# Antibody mutants against urease subunit gamma

The antibody Fv covered a mostly helical surface of urease subunit gamma from Yersinia frederiksenii, where hydrophobic side chains lay among charged ones beside a short loop. Every structure and binding outcome described here was computed, not measured.

Target sequence: MQLTPREVEKLMIYTLSDVAFKRKARGLKLNYPEAVSIITVTAMEGARDGKSVEDVMKEASKVLTKDDVMDGVADLIPNVQVEAIFTDGSRLVTVHDPIK

Starting Fv: VH: QVQLVESGGGVVRPGRSLRLSCAASGFTVSSYFMNWVRQAPGKGLEWVAYIASDGDNKYYRDSVKGRFTISRDDSKNTLYLQMNSLRTEDTAVYYCAREGGDPDKELVPPRGMDVWGLGTTVTVSS VL: DIVMTQSPLSLSVTPGEPASISCRSSQSLLGFSGDMYLDWYLQKPGHSPQLLIYLGSNRASGVPDRFSGSGSGTEYTLKISRVEAEDVGVYYCMQILFKPPTFGQGTKLEIK

Folding the sequences together gives this model.
């Protein structure tokens, strides 16, 4: 199986987000890459589900709180930028201050 | 045989303290996430707190945060809930419950609260 | 807090007939690999709660195959294919994805 570098990057992000969801559901605190992966995939999947940019940004900013992440992780993520595929094309979505 | 038995409930006035105990047998408490769940008379279930298998990661519902402390004694294989500054709305049957699924396996999701105690009754009244 | 809304709140069923209980969450409980972060519990009269279904569709040990769970997004369903007298009690859904974990308000199942 041959994948492009971009396809490998997406696979890694989706795989990491799946691990992160399981840790979150158990009640464990997430590290930086786990937190970023959940926010990123929430936005990407919301766009593919046909949600508006506004709804995608709102949902991606609600999936994690400071209680879900290790100390200091929220401060390391002032924003997350995601190239997401919407029904009318690709857009760059910026989720500002996604962990409150 | 896997079993949880709560004790330490009673009738107390508001502002007082109680400590609930949950003795486990047939499994090691420190190997699992452990929970307290309560049920007010005639009402539904309400999650209260958990303690992770590492003993350090704890989480509380907002209404009890700062008043209740979840802990355990691994040498006695016993879970505790220290309840301070009790209020009438804390009146309930308190259950301890084990979260299924091996927490040492990072890819294993939680498998629900698969073992429950019989409950201990806490009544807070003037 | 995530609100879990159960429907109906009460259900009377003729023995041998199917029953269905719905649970709606205020946010999606679905993981991207298809995991449903929702559990179902039964509390029989005078007893502690017992786990029926974990992760949306998996039967707990000892639970008969007449119980099944399904759902997606914000909508989840517990089905009993043929209700028996021992199924009487209060059924609760519980979400485990968002802190704090929250239960639905309960659905009381009775026999006609």
């Amino acid at each position: 199986m041959q994948l492009t570098p971009r396809e490998v990057e997406k696979l890694m992000i989706y795989t990491l987000s799946d691990v992160a969801f399981k840790r979150k559901a158990r009640g464990l605190k997430l590290n930086y890459p786990e937190a970023v992966s959940i926010i990123t995939v929430t936005a990407m999947e919301g766009a593919r589900d046909g949600k508006s940019v506004e709804d995608v940004m709102k949902e991606a900013s609600k999936v994690l709180t400071k209680d879900d992440v290790m100390d200091g992780v929220a401060d390391l993520i002032p924003n997350v930028q995601v190239e997401a595929i919407f029904t009318d094309g690709s857009r760059l979505v910026t989720v500002h201050d996604p962990i409150k | 045989q896997v079993q949880l038995v709560e004790s330490g409930g009673g009738v107390v006035r508001p502002g007082r303290s109680l400590r609930l105990s949950c003795a486990a047998s047939g499994f090691t408490v420190s190997s699992y996430f452990m929970n307290w769940v309560r049920q007010a008379p005639g009402k539904g279930l309400e999650w209260v707190a958990y303690i992770a298998s590492d003993g350090d990661n704890k989480y509380y519902r907002d209404s009890v945060k700062g008043r209740f402390t979840i802990s355990r004694d691994d040498s006695k294989n016993t879970l505790y809930l220290q309840m301070n500054s009790l209020r009438t709305e804390d009146t309930a049957v308190y259950y301890c419950a084990r979260e299924g699924g091996d927490p040492d396996k990072e890819l294993v999701p939680p498998r629900g609260m698969d073992v429950w105690g019989l409950g201990t009754t806490v009544t807070v009244s003037s | 807090d995530i609100v879990m809304t159960q429907s109906p709140l009460s259900l009377s069923v003729t023995p041998g007939e199917p029953a269905s209980i719905s649970c709606r969450s205020s946010q999606s409980l679905l993981g991207f690999s298809g995991d449903m972060y929702l559990d179902w519990y039964l509390q029989k009269p005078g007893h502690s709660p017992q786990l029926l279904i974990y992760l949306g569709s998996n039967r707990a040990s000892g639970v008969p195959d007449r119980f099944s769970g399904s759902g997606s997004g914000t909508e989840y369903t517990l089905k009993i294919s043929r209700v028996e007298a021992e199924d009487v009690g209060v059924y609760y859904c519980m979400q485990i994805l968002f802190k704090p974990p929250t239960f639905g308000q309960g659905t009381k199942l009775e026999i006609k």

Numbering is sequential along each chain. Antibody residues are labelled heavy or light, and all others belong to the target.

At the start, the heavy chain gathered around R26 at the end of a helix and around loop residues G27 and L28. The light chain covered D18, F21, K24 and A25 and extended to V41 and E45. Both chains reached D67. This design served as the current lead until a mutant surpassed it.

## V to S at heavy position 108

Changing V to S at heavy position 108 left predicted binding about the same. This CDR-H3 residue hydrogen-bonded to R26 through its backbone, which serine did too. The mutation was not kept.

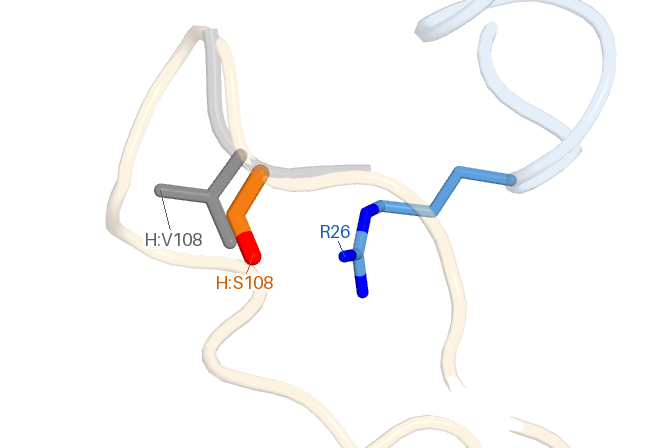
V to S at heavy position 108 beside R26, with the old side chain gray, the new one orange and target residues blue. Here and below, any dashes link polar atoms that lie close in one sampled model; the discussion ignores those that don't recur across predictions.

## Y to H at heavy position 59

The mutant with Y to H at heavy position 59 was a poorer predicted binder and was dropped. The CDR-H2 tyrosine had both rested against D67 and hydrogen-bonded to it. Histidine kept only the packing, perhaps because it was too short to form the bond.

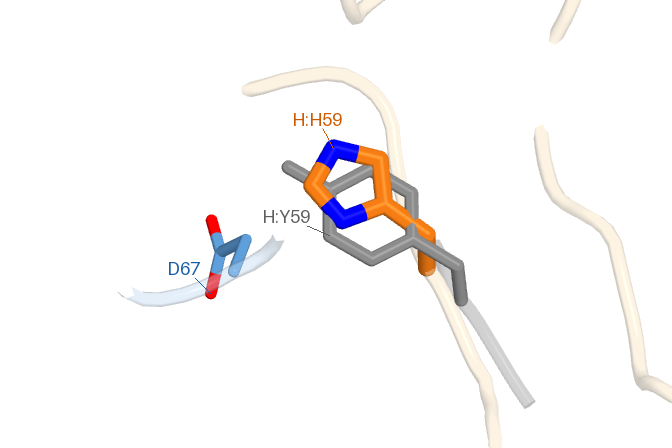
Y to H at heavy position 59, with target D67.

## L to T at heavy position 107

L to T at heavy position 107 was computed to be neutral, so leucine stayed. It had packed against V19 from CDR-H3, whereas threonine only grazed V19 and K22. That hydrophobic contact apparently contributed little.

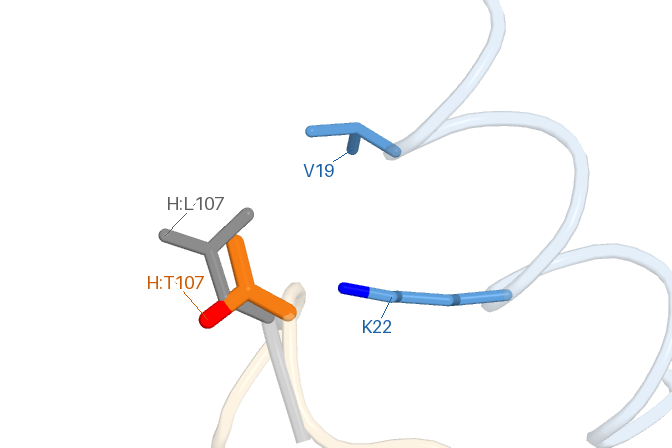
L to T at heavy position 107, near target V19 and K22.

## G to T at light position 31

G to T at light position 31 was predicted to improve binding. The CDR-L1 glycine had made no consistent contact, but threonine lay against F21, and neighboring light F32 gained Y14. A side chain here probably helped cover the aromatic ring of F21. This mutant became the current lead.

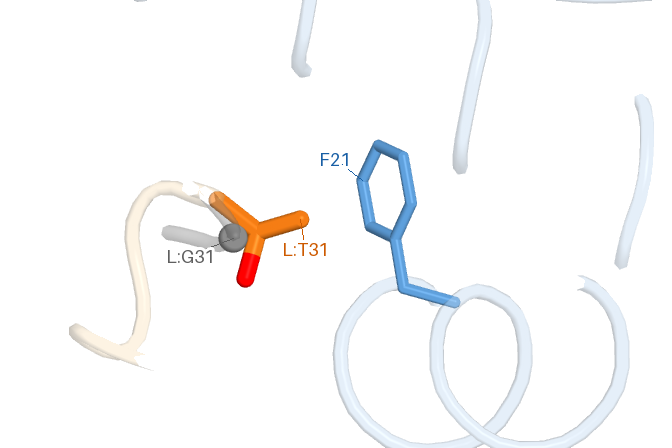
G to T at light position 31, with target F21.

## F to D at heavy position 33 and V to Q at heavy position 108

Together, F to D at heavy position 33 and V to Q at heavy position 108 were computed to be unfavorable. In CDR-H1, phenylalanine had touched R26 and L28; aspartate formed a salt bridge with R26 but left L28. Glutamine lost the backbone bond to R26, and hydrogen bonds from heavy Y50 to G27 and heavy Y59 to D67 also disappeared. The salt bridge seemingly could not offset these losses, though neither mutation could be blamed alone. Both were discarded.

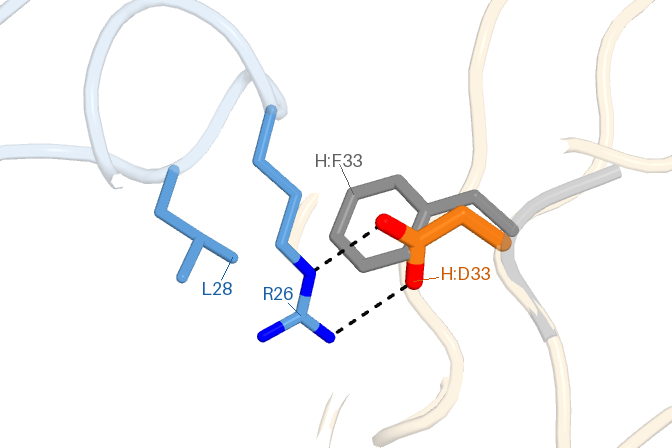
F to D at heavy position 33, with target R26 and L28.

## V to S at heavy position 108, alongside light T31

On the current lead, V to S at heavy position 108 again made little difference to predicted binding. The backbone bond to R26 persisted while contacts elsewhere shifted, and valine was retained.

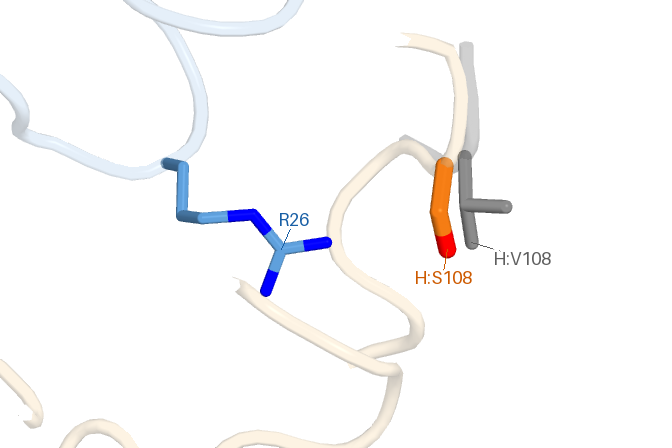
V to S at heavy position 108, next to target R26.

## N to H at heavy position 57 and K to V at light position 99

Combining N to H at heavy position 57 with K to V at light position 99 gave a far poorer predicted binder. The CDR-H2 asparagine had hydrogen-bonded to the G27 backbone, while the CDR-L3 lysine had touched G27 and bonded to the D67 backbone. The mutant could not be placed reliably on the target and was rejected. Loss of those polar contacts was a plausible cause, but each mutation's share remained unknown.

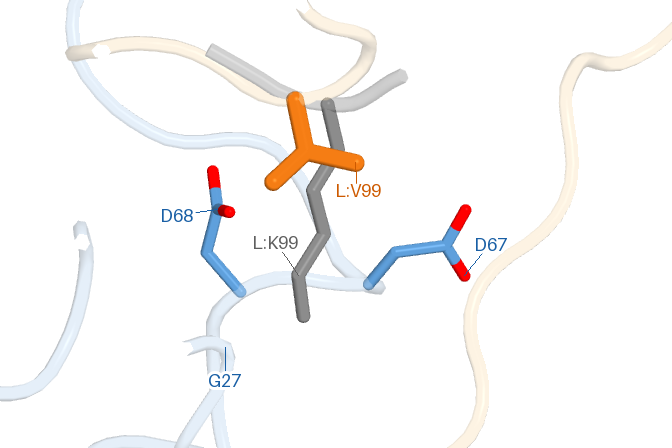
K to V at light position 99, with target G27, D67 and D68.

## G to N at heavy position 101

G to N at heavy position 101 was predicted to impair binding, so glycine stayed. Its backbone bond to R26 gave way to a marginal contact, and heavy P103 and heavy P109 lost interactions with R26 too. Neutral mutants had also shed the glycine's bond, so a wider disturbance of CDR-H3 seemed the likelier explanation.

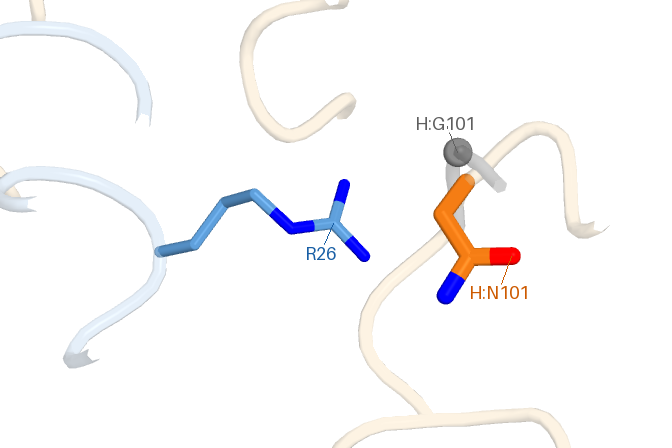
G to N at heavy position 101, beside target R26.

## E to L at heavy position 106

Predicted binding held steady with E to L at heavy position 106. The CDR-H3 glutamate had only skimmed V19 and K22, and leucine settled against V19. Packing there again appeared to matter little, and the mutation was set aside.

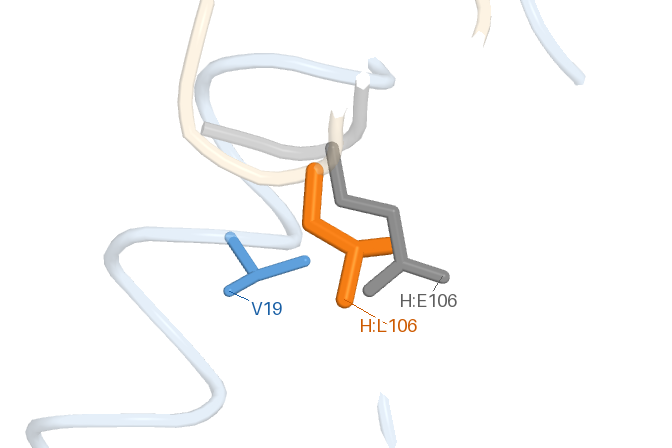
E to L at heavy position 106, with target V19.

## Y to V at light position 37

Y to V at light position 37 was computed to be strongly unfavorable and was not kept. The CDR-L1 tyrosine had rested on A25, and the mutant yielded no trustworthy bound structure. Valine may have been too small to reach the helix or support the surrounding loops.

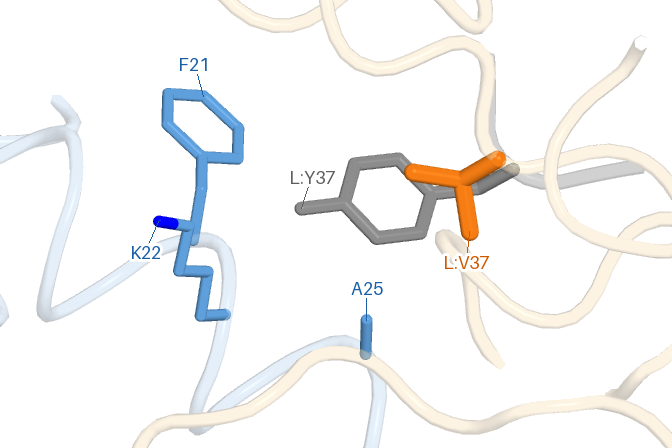
Y to V at light position 37, near target F21, K22 and A25.

## T to V at light position 31

The mutant with T to V at light position 31 was a comparable predicted binder. Both similarly shaped side chains lay against F21, suggesting that packing mattered more than the hydroxyl group. The current lead kept threonine.

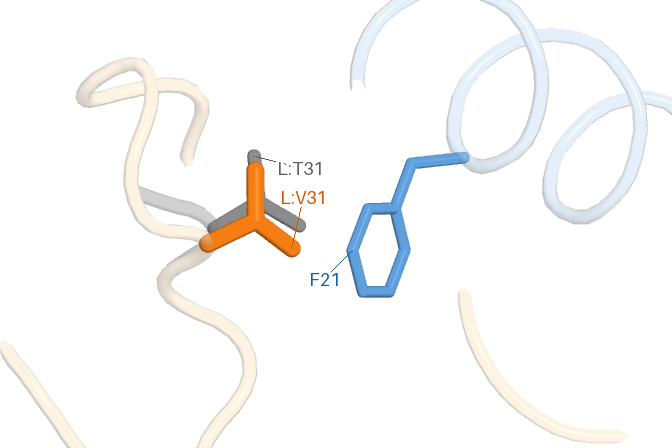
T to V at light position 31, beside target F21.

## F to M at light position 32

F to M at light position 32 produced a poorer predicted binder, which was dropped. Methionine preserved this CDR-L1 residue's contacts with Y14, V41 and E45 and added F21, but heavy G101 and heavy P109 lost their backbone bonds to R26. The local contacts did not explain the decline, although a rigid ring may have suited the patch better than a flexible chain.

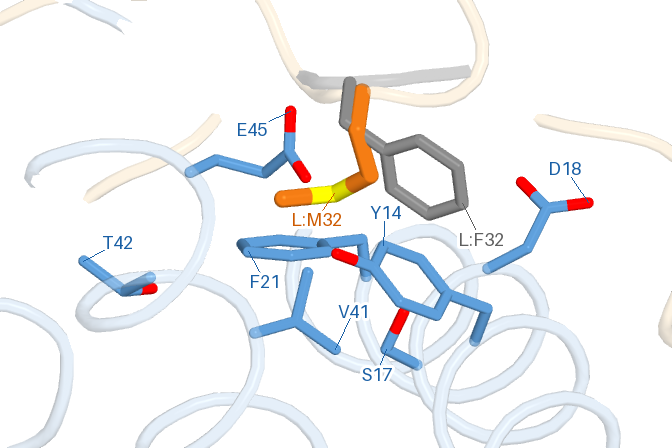
F to M at light position 32, among target residues including Y14, F21, V41 and E45.

## F to L at heavy position 33 and K to T at heavy position 105

Paired, F to L at heavy position 33 and K to T at heavy position 105 were predicted to improve binding slightly. Leucine stayed against R26 but gave up L28, which heavy D54 picked up. In CDR-H3, threonine made a backbone bond to R26 where lysine had lacked a stable contact.

Nearby, heavy E106 gained a salt bridge with R23 and heavy L107 a backbone bond to K22, while some older contacts with R26 and G27 vanished. The small gain may have reflected this rearrangement and could not be assigned to either mutation. Both entered the current lead.

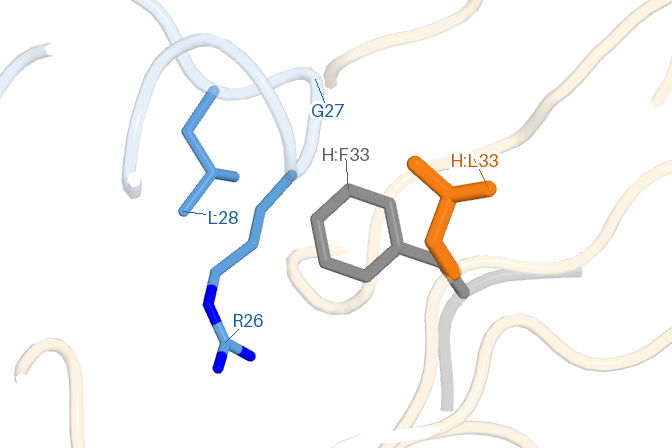
F to L at heavy position 33, with target R26, G27 and L28.

## N to S at heavy position 57 and T to Q at light position 31

N to S at heavy position 57 with T to Q at light position 31 was predicted to impair binding. Asparagine had by then been lying against K29, and serine bonded to its backbone instead. Glutamine still covered F21, but light S33 lost its packing with D18 and heavy T105 its bond to R26. The contacts singled out no cause, and neither mutation was kept.

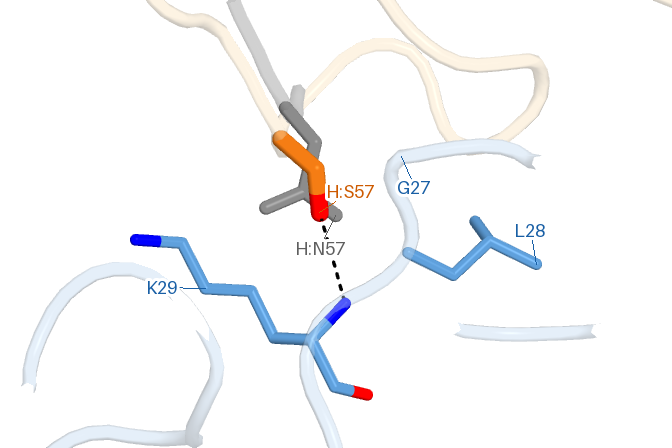
N to S at heavy position 57, near target G27, L28 and K29.

## V to S at heavy position 108, alongside heavy L33 and heavy T105

In this background too, V to S at heavy position 108 was computed to be neutral and was not adopted. The backbone bond to R26 survived. The light chain gained contacts with K62, V63 and D67, while the salt bridge to R23 was lost.

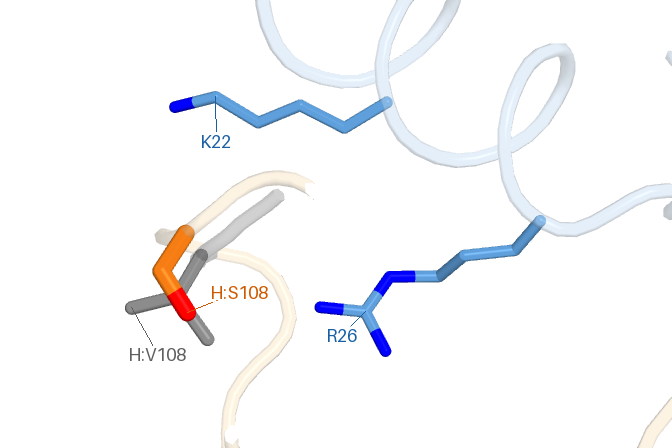
V to S at heavy position 108, with target K22 and R26.

## E to L at heavy position 99

E to L at heavy position 99 made a slightly better predicted binder, which became the current lead. The CDR-H3 glutamate had only brushed A25, and leucine did little more at A25 and R26. Light F98 gained V63, while heavy T105 lost its bond to R26. These contacts offered no clear explanation, though removing a charge from the edge of the interface may have helped.

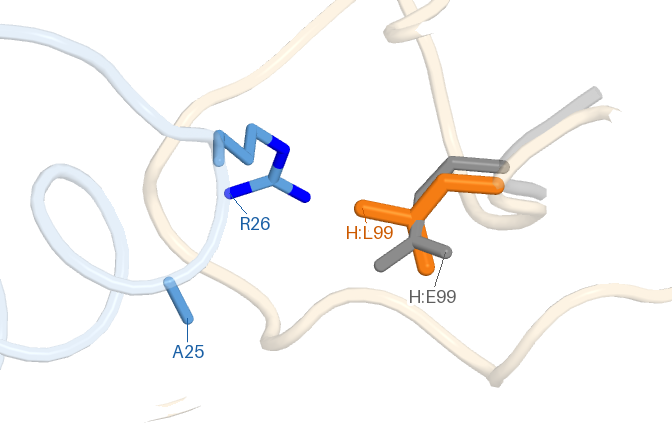
E to L at heavy position 99, near target A25 and R26.

## E to Q at heavy position 106

E to Q at heavy position 106 had no appreciable predicted effect. A hydrogen bond to R23 replaced the salt bridge, suggesting that the charge was dispensable. Glutamate was retained.

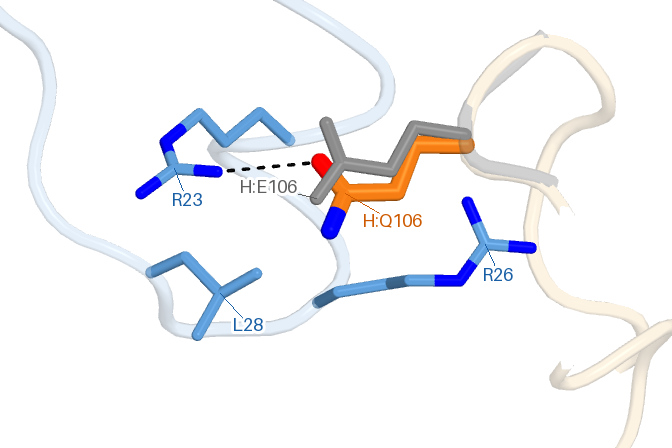
E to Q at heavy position 106, with target R23, R26 and L28.

## The mutations carried forward

The best design combined G to T at light position 31 with F to L at heavy position 33, K to T at heavy position 105 and E to L at heavy position 99. It was a far better predicted binder than the start, with a confidently modelled interface.

Final Fv: VH: QVQLVESGGGVVRPGRSLRLSCAASGFTVSSYLMNWVRQAPGKGLEWVAYIASDGDNKYYRDSVKGRFTISRDDSKNTLYLQMNSLRTEDTAVYYCARLGGDPDTELVPPRGMDVWGLGTTVTVSS VL: DIVMTQSPLSLSVTPGEPASISCRSSQSLLTFSGDMYLDWYLQKPGHSPQLLIYLGSNRASGVPDRFSGSGSGTEYTLKISRVEAEDVGVYYCMQILFKPPTFGQGTKLEIK

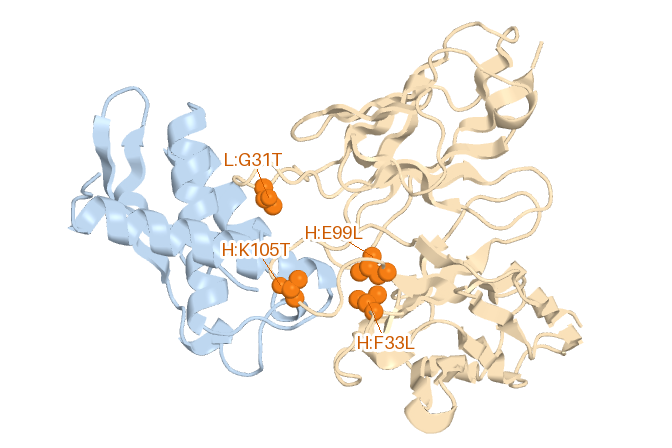
The whole final complex, with the target pale blue, the antibody pale orange and side chains that differ from the start as orange spheres.

## What this target wants from a binder

On the light chain, the predictions favored a compact, branched side chain at position 31 against F21, with threonine and valine about equal. They also favored aromatic rings at light position 32, by Y14 and E45, and at light position 37, over A25.

On the heavy chain, they favored tyrosine at position 59 for its bond to D67, glycine at position 101, and a CDR-H3 that met K22 and R26 with backbone bonds and proline packing. Leucine at heavy position 99 helped slightly, as did heavy L33 and heavy T105 as a pair. Heavy positions 106 to 108 tolerated every single mutation tried.

The predictions argued against replacing light F32, light Y37, heavy Y59 or heavy G101 with the residues tried. They also disfavored three pairs: heavy D33 with heavy Q108, heavy S57 with light Q31, and especially heavy H57 with light V99. An added salt bridge or hydrophobic contact did not by itself ensure better predicted binding.